The target is SufE, a bacterial Fe-S cluster assembly protein.

Target sequence: MEETISRYKEDFDLFPTANDKLEYIFDLGKKHTTLPEEEKNDETFVEGCASAAWLVGKCKDGRLVLRGEGTSEMAKGMLTLLLDIFNNRTPDEILTFDPEKLHEMGVIELLSPVRQQSLEAFLNKVYAYAKRCKEKEIPNES

Starting nanobody, numbered sequentially along the chain: QVQLVESGGGLVQAEGSLRLSCLVSGDTSGNYSLGWYRQAPGKQREFVARILVDGSLEYADSVRGRFTISKDNSKKTLYLQMGSLQPEDTAVYYCRLVSVFSYWGQGTQVTVSS

This is the structural model for those sequences.
């Protein structure tokens, strides 16, 4: 997780202007994948996003496996970046993730307040999936 | 939304002590860090201390050993215990909460006289 965050921070530092950083995010979105229609439902819907988006999270061997779909160009790019960071990580890695890392990359400053709310909605969905995955790892003391 | 309200600032003699408080209100269900920053007149706002998402503590070198950051989750309050205060510690001290959003308090003035 730290190595992935460091790579993105280095990439953003190569781009001197906000417009260059935005183009980098849009280019990430060209690798964006989609979800089958049966996986786009009320359970997977990311509430609070400015555009429609879905996130699927499953716990596999103590790691959270994430897939998603966004509908706007910004959402597709941001989702690609966020999935690269969080996919296939342990719940503890996700639940100790410091949002300061996103501020330090300069990615937050590129977003309007409405888009920042959408990013928070994505992260809260990821945290919720991670908490559910962690509960499966912690034995019930029955 | 999150709101931060600092208190505890004032005038104190050099080598004295103060405790700053920051009342945190609003929705704090996600990952966040809490910290203190300060800004002296004509200078940039600088980091003082923070509690990371995992609960570990960080201090600026200039305050390490003199200041202690802590929190009381039951009171939703962040503290900064400042000891061995020097005139160079004179600044407006700001509470900060960082999630996707960065929230700042209004600041509390600390003045250390010689």
């Amino acid at each position: 997780m730290e190595e992935t965050i460091s790579r993105y921070k280095e990439d953003f530092d190569l781009f001197p202007t906000a417009n260059d950083k935005l183009e980098y995010i849009f280019d990430l979105g060209k690798k964006h994948t989609t979800l089958p229609e049966e996986e786009k439902n009320d359970e997977t819907f990311v509430e609070g996003c400015a555009s429609a988006a879905w996130l699927v999270g499953k716990c596999k061997d103590g790691r959270l496996v994430l897939r998603g779909e966004g509908t706007s160009e910004m959402a597709k790019g941001m989702l690609t970046l966020l999935l690269d960071i969080f996919n296939n990580r342990t719940p503890d890695e996700i639940l100790t993730f410091d949002p300061e890392k996103l501020h330090e990359m300069g990615v937050i400053e590129l977003l309007s307040p409405v888009r920042q709310q959408s990013l928070e909605a994505f992260l809260n969905k990821v945290y919720a999936y991670a908490k559910r995955c962690k509960e499966k790892e912690i034995p019930n003391e029955s | 939304q999150v709101q931060l309200v600092e208190s505890g600032g004032g005038l104190v003699q050099a080598e004295g002590s103060l405790r700053l408080s920051c009342l945190v209100s609003g929705d704090t269900s996600g990952n966040y860090s809490l910290g203190w920053y300060r800004q002296a007149p004509g200078k940039q706002r600088e980091f003082v201390a923070r509690i990371l998402v995992d609960g570990s503590l960080e201090y600026a070198d200039s305050v390490r050993g003199r200041f202690t950051i802590s929190k009381d989750n039951s009171k939703k309050t962040l503290y900064l215990q400042m000891g061995s205060l020097q005139p160079e510690d004179t600044a407006v001290y700001y509470c900060r909460l960082v999630s996707v959003f960065s929230y700042w308090g209004q600041g509390t003035q600390v003045t250390v006289s010689s």

All structures and outcomes here are computed predictions, and none has been measured in the lab.

## Step 1: Positions 30 and 99

What happens with asparagine in place of the nanobody's Gly30 and arginine in place of Ser99? Gly30 grazes the target's Asn124 and Tyr127, while Ser99's backbone hydrogen-bonds to its His103.

Result: By the model, this design is far less likely to bind, and it has no reliable pose. Long arginine may crowd the interface, but either mutation could be responsible.

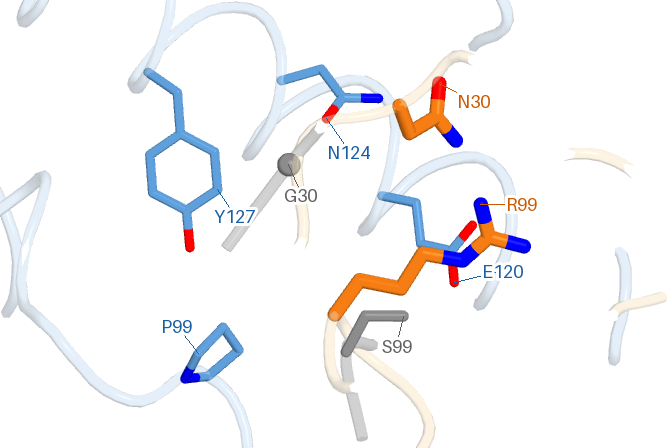
Arg99 and Asn30 near the target's Pro99, Glu120, Asn124 and Tyr127, with old side chains gray, new ones orange and target residues blue. The close-ups each come from a single predicted structure, whose polar contacts are dashed; a bond that most other predictions lack is treated as absent in the text.

## Step 2: Positions 31 and 101

How about isoleucine in place of Asn31 and arginine in place of Phe101? Asn31 hydrogen-bonds to the target's backbone at Ile94 and Phe97 and touches Pro99 and Tyr127. Phe101 rests against the target's Gln116, Gln117 and Glu120.

Result: The modelled interaction gets weaker. Ile31, whose side chain cannot hydrogen-bond, keeps only Tyr127. Arg101 forms a salt bridge with Glu120 but loses Gln117, and the new charge pair apparently cannot cover the losses.

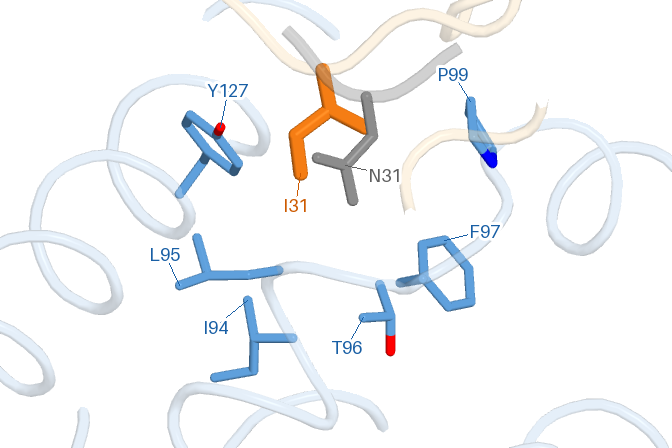
Ile31 beside the target's Ile94, Phe97, Pro99 and Tyr127.

## Step 3: Positions 30 and 54

What does tyrosine in place of Gly30 do, together with glutamate in place of Asp54? Gly30 makes little contact, and Asp54 leans on the target's Thr96.

Result: Predicted binding is about the same, so the baseline stays. Tyr30 lies against the target's Asn124, Tyr127 and Ala128, and Glu54 keeps Thr96. Contacts lost by the nanobody's Asn31 and Val53 may offset the gain.

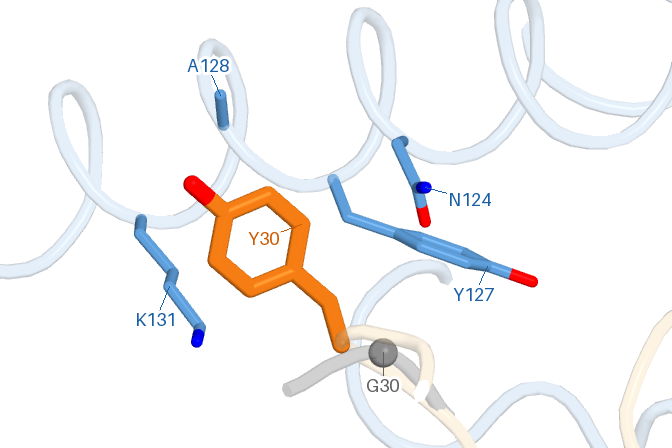
Tyr30 with the target's Asn124, Tyr127, Ala128 and Lys131.

## Step 4: Positions 52 and 53

What follows from glycine in place of Leu52 and leucine in place of Val53? Both sit in CDR2, where Leu52 brushes the target's Asp98 and Val53 contacts Thr96 and Asp98.

Result: The pair is computed to be roughly neutral and is not kept. Gly52 has no lasting contact and Leu53 holds only Thr96, while the nanobody's Ser29 gains a backbone hydrogen bond to the target's Lys131. Leu52 seems to contribute little.

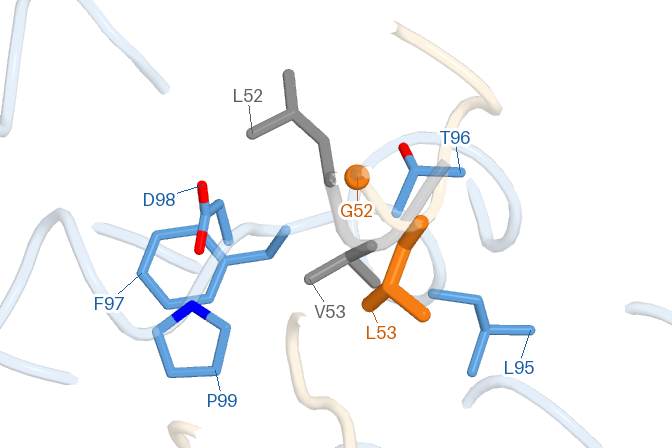
Leu53 and Gly52 by the target's Leu95 through Pro99.

## Step 5: Positions 100 and 102

What about asparagine in place of Val100 and proline in place of Ser102, both in CDR3? Val100 nestles against the target's Gln116, Leu119 and Glu120, and its backbone hydrogen-bonds to His103. Ser102 only skims His103.

Result: This is computed to be strongly unfavorable, with no dependable pose. A polar amide may suit valine's partly greasy site poorly, and proline may distort the loop.

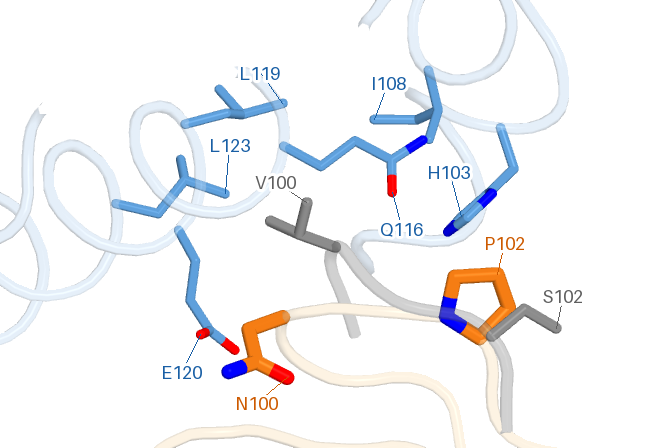
Asn100 and Pro102, laid onto the baseline pose, near the target's His103, Gln116, Leu119 and Glu120.

## Step 6: Positions 31 and 54

How does the nanobody fare with threonine in place of Asn31 and glutamate in place of Asp54? Asn31 bonds to the target's backbone, and Asp54 touches its Thr96.

Result: Binding becomes much less likely in the model, which cannot place the nanobody with confidence. Glu54 was tolerated in step 3, so suspicion falls on threonine, perhaps too short to reproduce asparagine's hydrogen bonds.

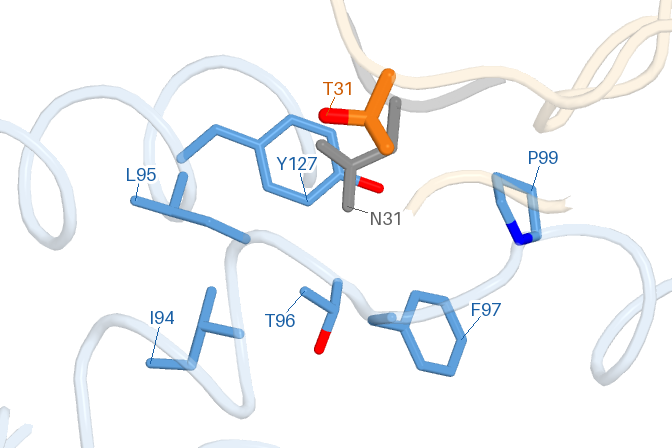
Thr31, laid onto the baseline pose, near the target's Ile94, Phe97 and Tyr127.

## Step 7: Positions 30 and 102

What comes of alanine in place of Gly30 and valine in place of Ser102? The old residues hardly reach the target, Gly30 at Asn124 and Tyr127, and Ser102 at His103.

Result: The modelled interaction gets stronger, and this becomes the baseline. Ala30's backbone hydrogen-bonds to Asn124, and Val102 settles against His103, plausibly giving that ring a better nonpolar partner. The nanobody's Asn31 shifts its hydrogen bonding to the backbone of the target's Leu95.

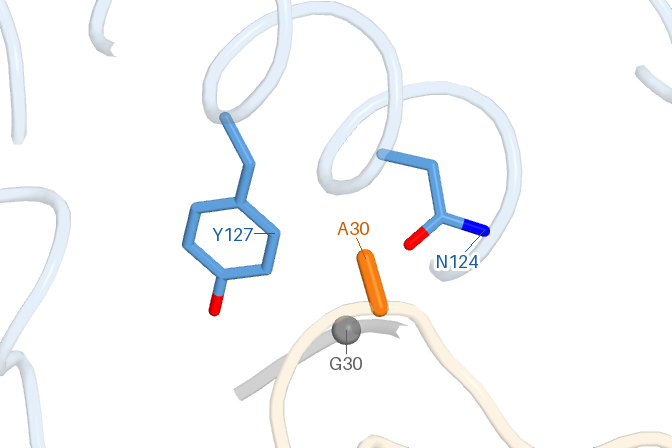
Ala30 next to the target's Asn124 and Tyr127.

## Step 8: Positions 96 and 99

What is the effect of serine in place of Arg96 and aspartate in place of Ser99? Arg96 forms a salt bridge with the target's Glu100, and Ser99 now hydrogen-bonds to Glu120 as well as His103.

Result: The model finds binding far less likely. Ser96 loses touch with the target, and Asp99 keeps the His103 bond but puts a negative charge beside Glu120. Lost attraction and added repulsion probably both count on this acidic surface.

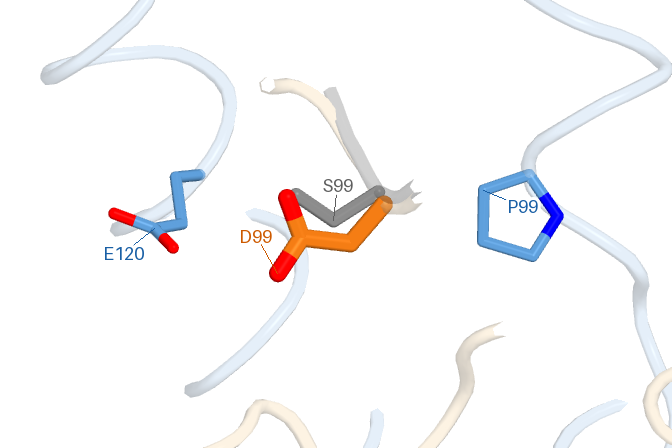
Asp99 with the target's Pro99 and Glu120.

## Step 9: Positions 31 and 102

What if we have aspartate in place of Asn31 and phenylalanine in place of Val102? Asn31 bonds to the target's Leu95 backbone and touches Tyr127, while Val102 sits against His103.

Result: The mutations are computed to be highly unfavorable, and no trustworthy pose emerges. Aspartate cannot donate hydrogen bonds as asparagine's amide does, and phenylalanine may be too bulky.

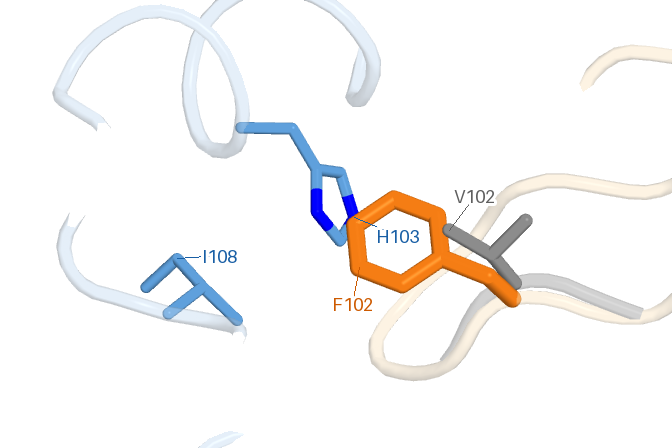
Phe102, laid onto the baseline pose, by the target's His103 and Ile108.

## Step 10: Positions 53 and 101

Where do tyrosine in place of Val53 and arginine in place of Phe101 lead? Val53 now touches the target's Thr96 and Pro99, and Phe101 covers Gln116, Gln117 and Glu120.

Result: The modelled interaction weakens sharply. Tyr53 moves to the target's Leu95, and Arg101 only grazes phenylalanine's partners, this time without a salt bridge. A flexible, charged chain seems a poor substitute for the flat ring.

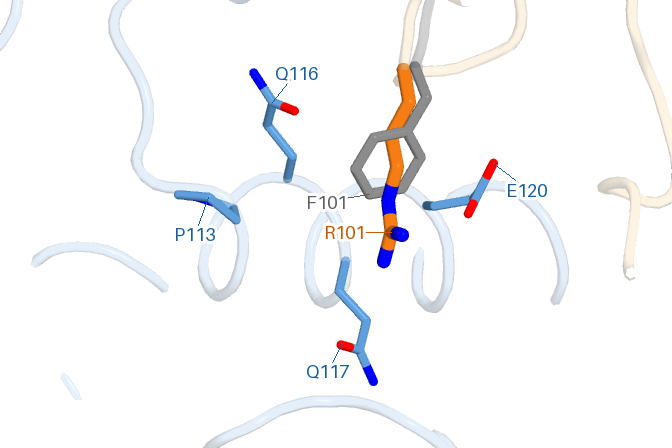
Arg101 near the target's Pro113, Gln116, Gln117 and Glu120.

## Step 11: Positions 53 and 101

And phenylalanine in place of Val53, with valine in place of Phe101? The contacts in question are again the target's Thr96 and Pro99 for Val53, and Gln116, Gln117 and Glu120 for Phe101.

Result: This design is much less likely to bind, by the model. Phe53 just brushes Leu95, suggesting that aromatic rings fit badly here. Val101 keeps Gln116 and bonds to Glu120 through its backbone, but misses Gln117.

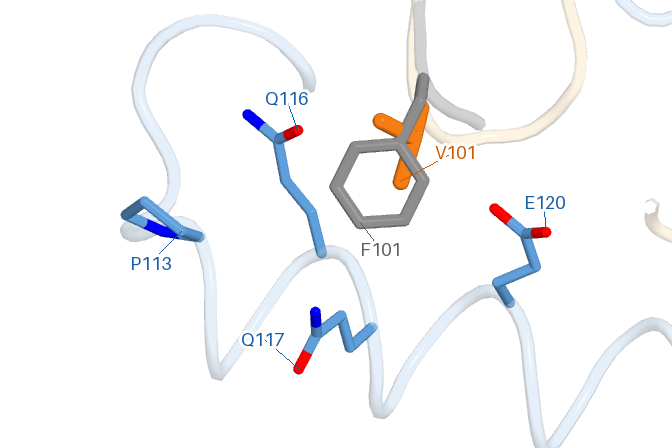
Val101 near the target's Gln116, Gln117 and Glu120.

## Step 12: Positions 30 and 99

What changes with glycine in place of Ala30 and threonine in place of Ser99? Ala30 hydrogen-bonds to the target's Asn124, and Ser99 to its His103 and Glu120.

Result: The pair is computed to be favorable and joins the baseline. Gly30 gives up its bond, while Thr99 keeps both of serine's, and its branched side chain may steady the loop. The nanobody's Ser29 now bonds to the target's Lys131, and Asn31 to the Ile94 backbone again.

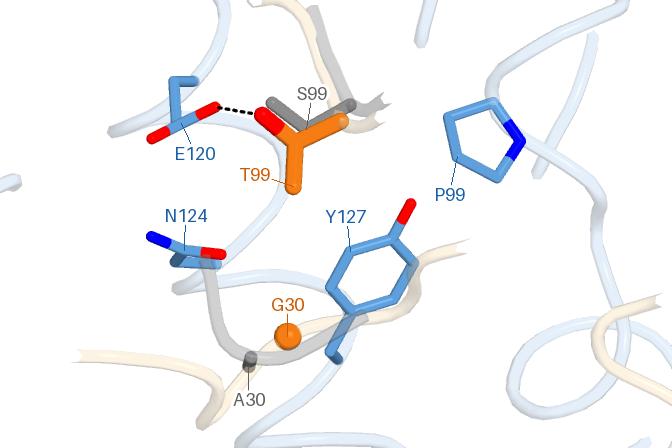
Thr99 and Gly30 with the target's Pro99, Glu120, Asn124 and Tyr127.

## Step 13: Positions 28, 33 and 53

What do isoleucine in place of Thr28, glycine in place of Ser33 and proline in place of Val53 do together? Thr28 makes no consistent contact, Ser33 skims the target's Asp98, Pro99 and Glu100, and Val53 lies on Thr96, Phe97 and Asp98.

Result: By the model, binding is more likely, and all three are carried forward. Ile28 and Gly33 have no stable contacts, and Pro53 keeps valine's. Elsewhere, the nanobody's Ser29 gains a hydrogen bond to the target's Asn124, and Asn31 regains Pro99. Loop shape may explain this, though no one mutation can take the credit.

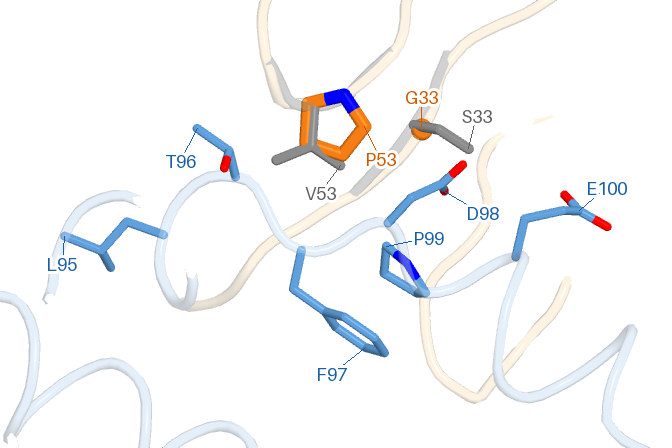
Pro53 and Gly33 along the target's Leu95 through Glu100.

## Step 14: Positions 32, 99 and 101

How about phenylalanine in place of Tyr32, serine in place of Thr99 and valine in place of Phe101? Tyr32 grazes the target's Pro99, Thr99 bonds to His103 and Glu120, and Phe101 spans Gln116, Gln117 and Glu120.

Result: The modelled interaction is weaker. Phe32 and Ser99 preserve the old contacts, but Val101 scarcely reaches Gln116 and Glu120, and neighboring Val100 loses the target's Ile108. The missing ring at 101 is the likeliest cause.

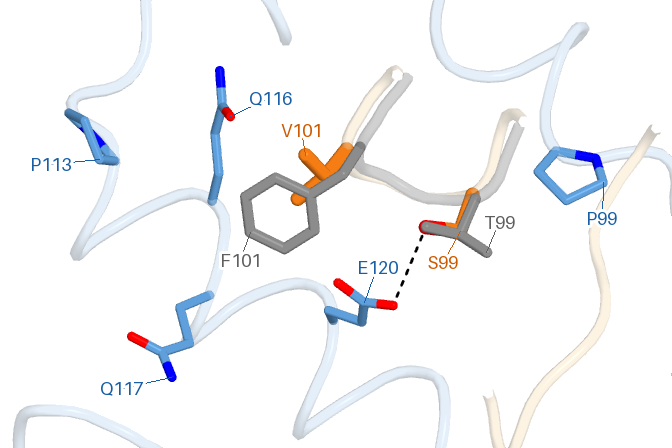
Val101 and Ser99 near the target's Gln116, Gln117 and Glu120.

## Step 15: Positions 53 and 98

What happens with valine in place of Pro53 and alanine in place of Val98? Pro53 contacts the target's Thr96, Phe97 and Asp98, and Val98 presses on its His103.

Result: Predicted binding drops steeply. Val53 keeps proline's contacts and adds a backbone bond to Asp98, whereas Ala98 hardly reaches His103. The nanobody's Arg50 switches its salt bridge from the target's Asp98 to Glu104. Since earlier baselines carried Val53, lost packing at 98 is the stronger suspect.

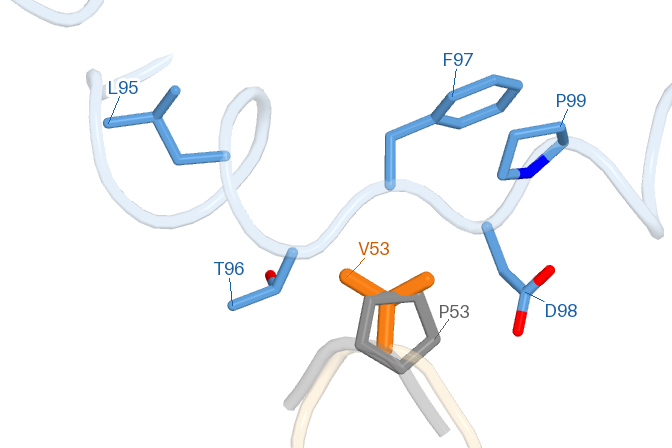
Val53 against the target's Thr96, Phe97 and Asp98.

## Step 16: Positions 31, 53 and 101

What about isoleucine in place of Asn31, valine in place of Pro53 and proline in place of Phe101? Asn31 bonds to the target's Ile94 and Phe97 backbone, Pro53 lies along Thr96 to Asp98, and Phe101 covers Gln116, Gln117 and Glu120.

Result: The trio is computed to be very unfavorable, leaving the pose uncertain. Removing both the amide and the ring probably costs two anchors at once.

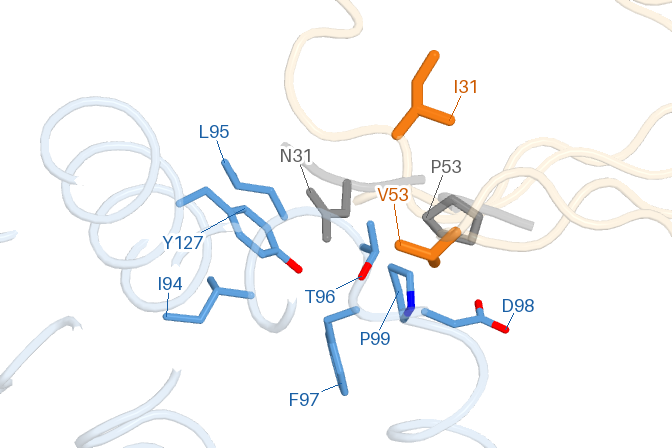
Ile31 and Val53, laid onto the baseline pose, near the target's Ile94 through Pro99 and Tyr127.

## What SufE wants from a binder

The best design comes from step 13 and differs from the start by Ile28, Gly33, Pro53, Thr99 and Val102. It has a confidently modelled interface and is predicted to be far more likely to bind.

Final sequence: QVQLVESGGGLVQAEGSLRLSCLVSGDISGNYGLGWYRQAPGKQREFVARILPDGSLEYADSVRGRFTISKDNSKKTLYLQMGSLQPEDTAVYYCRLVTVFVYWGQGTQVTVSS

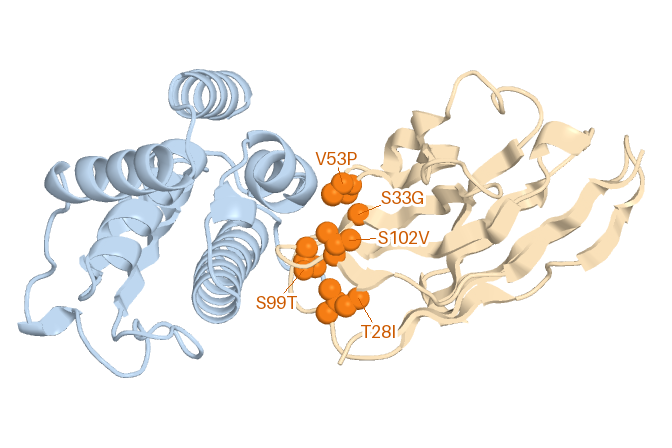
The final complex, with the target pale blue, the nanobody pale orange and side chains that differ from the start as orange spheres.

The predictions favor asparagine at nanobody position 31, bonding to the target's backbone at Ile94 and Phe97, and a compact residue such as proline at 53. Arg50 and Arg96 pair with the target's Asp98 and Glu100. In CDR3, the model prefers valines at 98, 100 and 102 around the target's His103, a small hydroxyl side chain at 99 for Glu120, and phenylalanine at 101 across Gln116, Gln117 and Glu120.

Designs fare worse in the model with a charge at 99, an aromatic ring at 53, or any tested replacement of Asn31 or Phe101. Because mutations always came in groups, these preferences for individual positions remain inferences.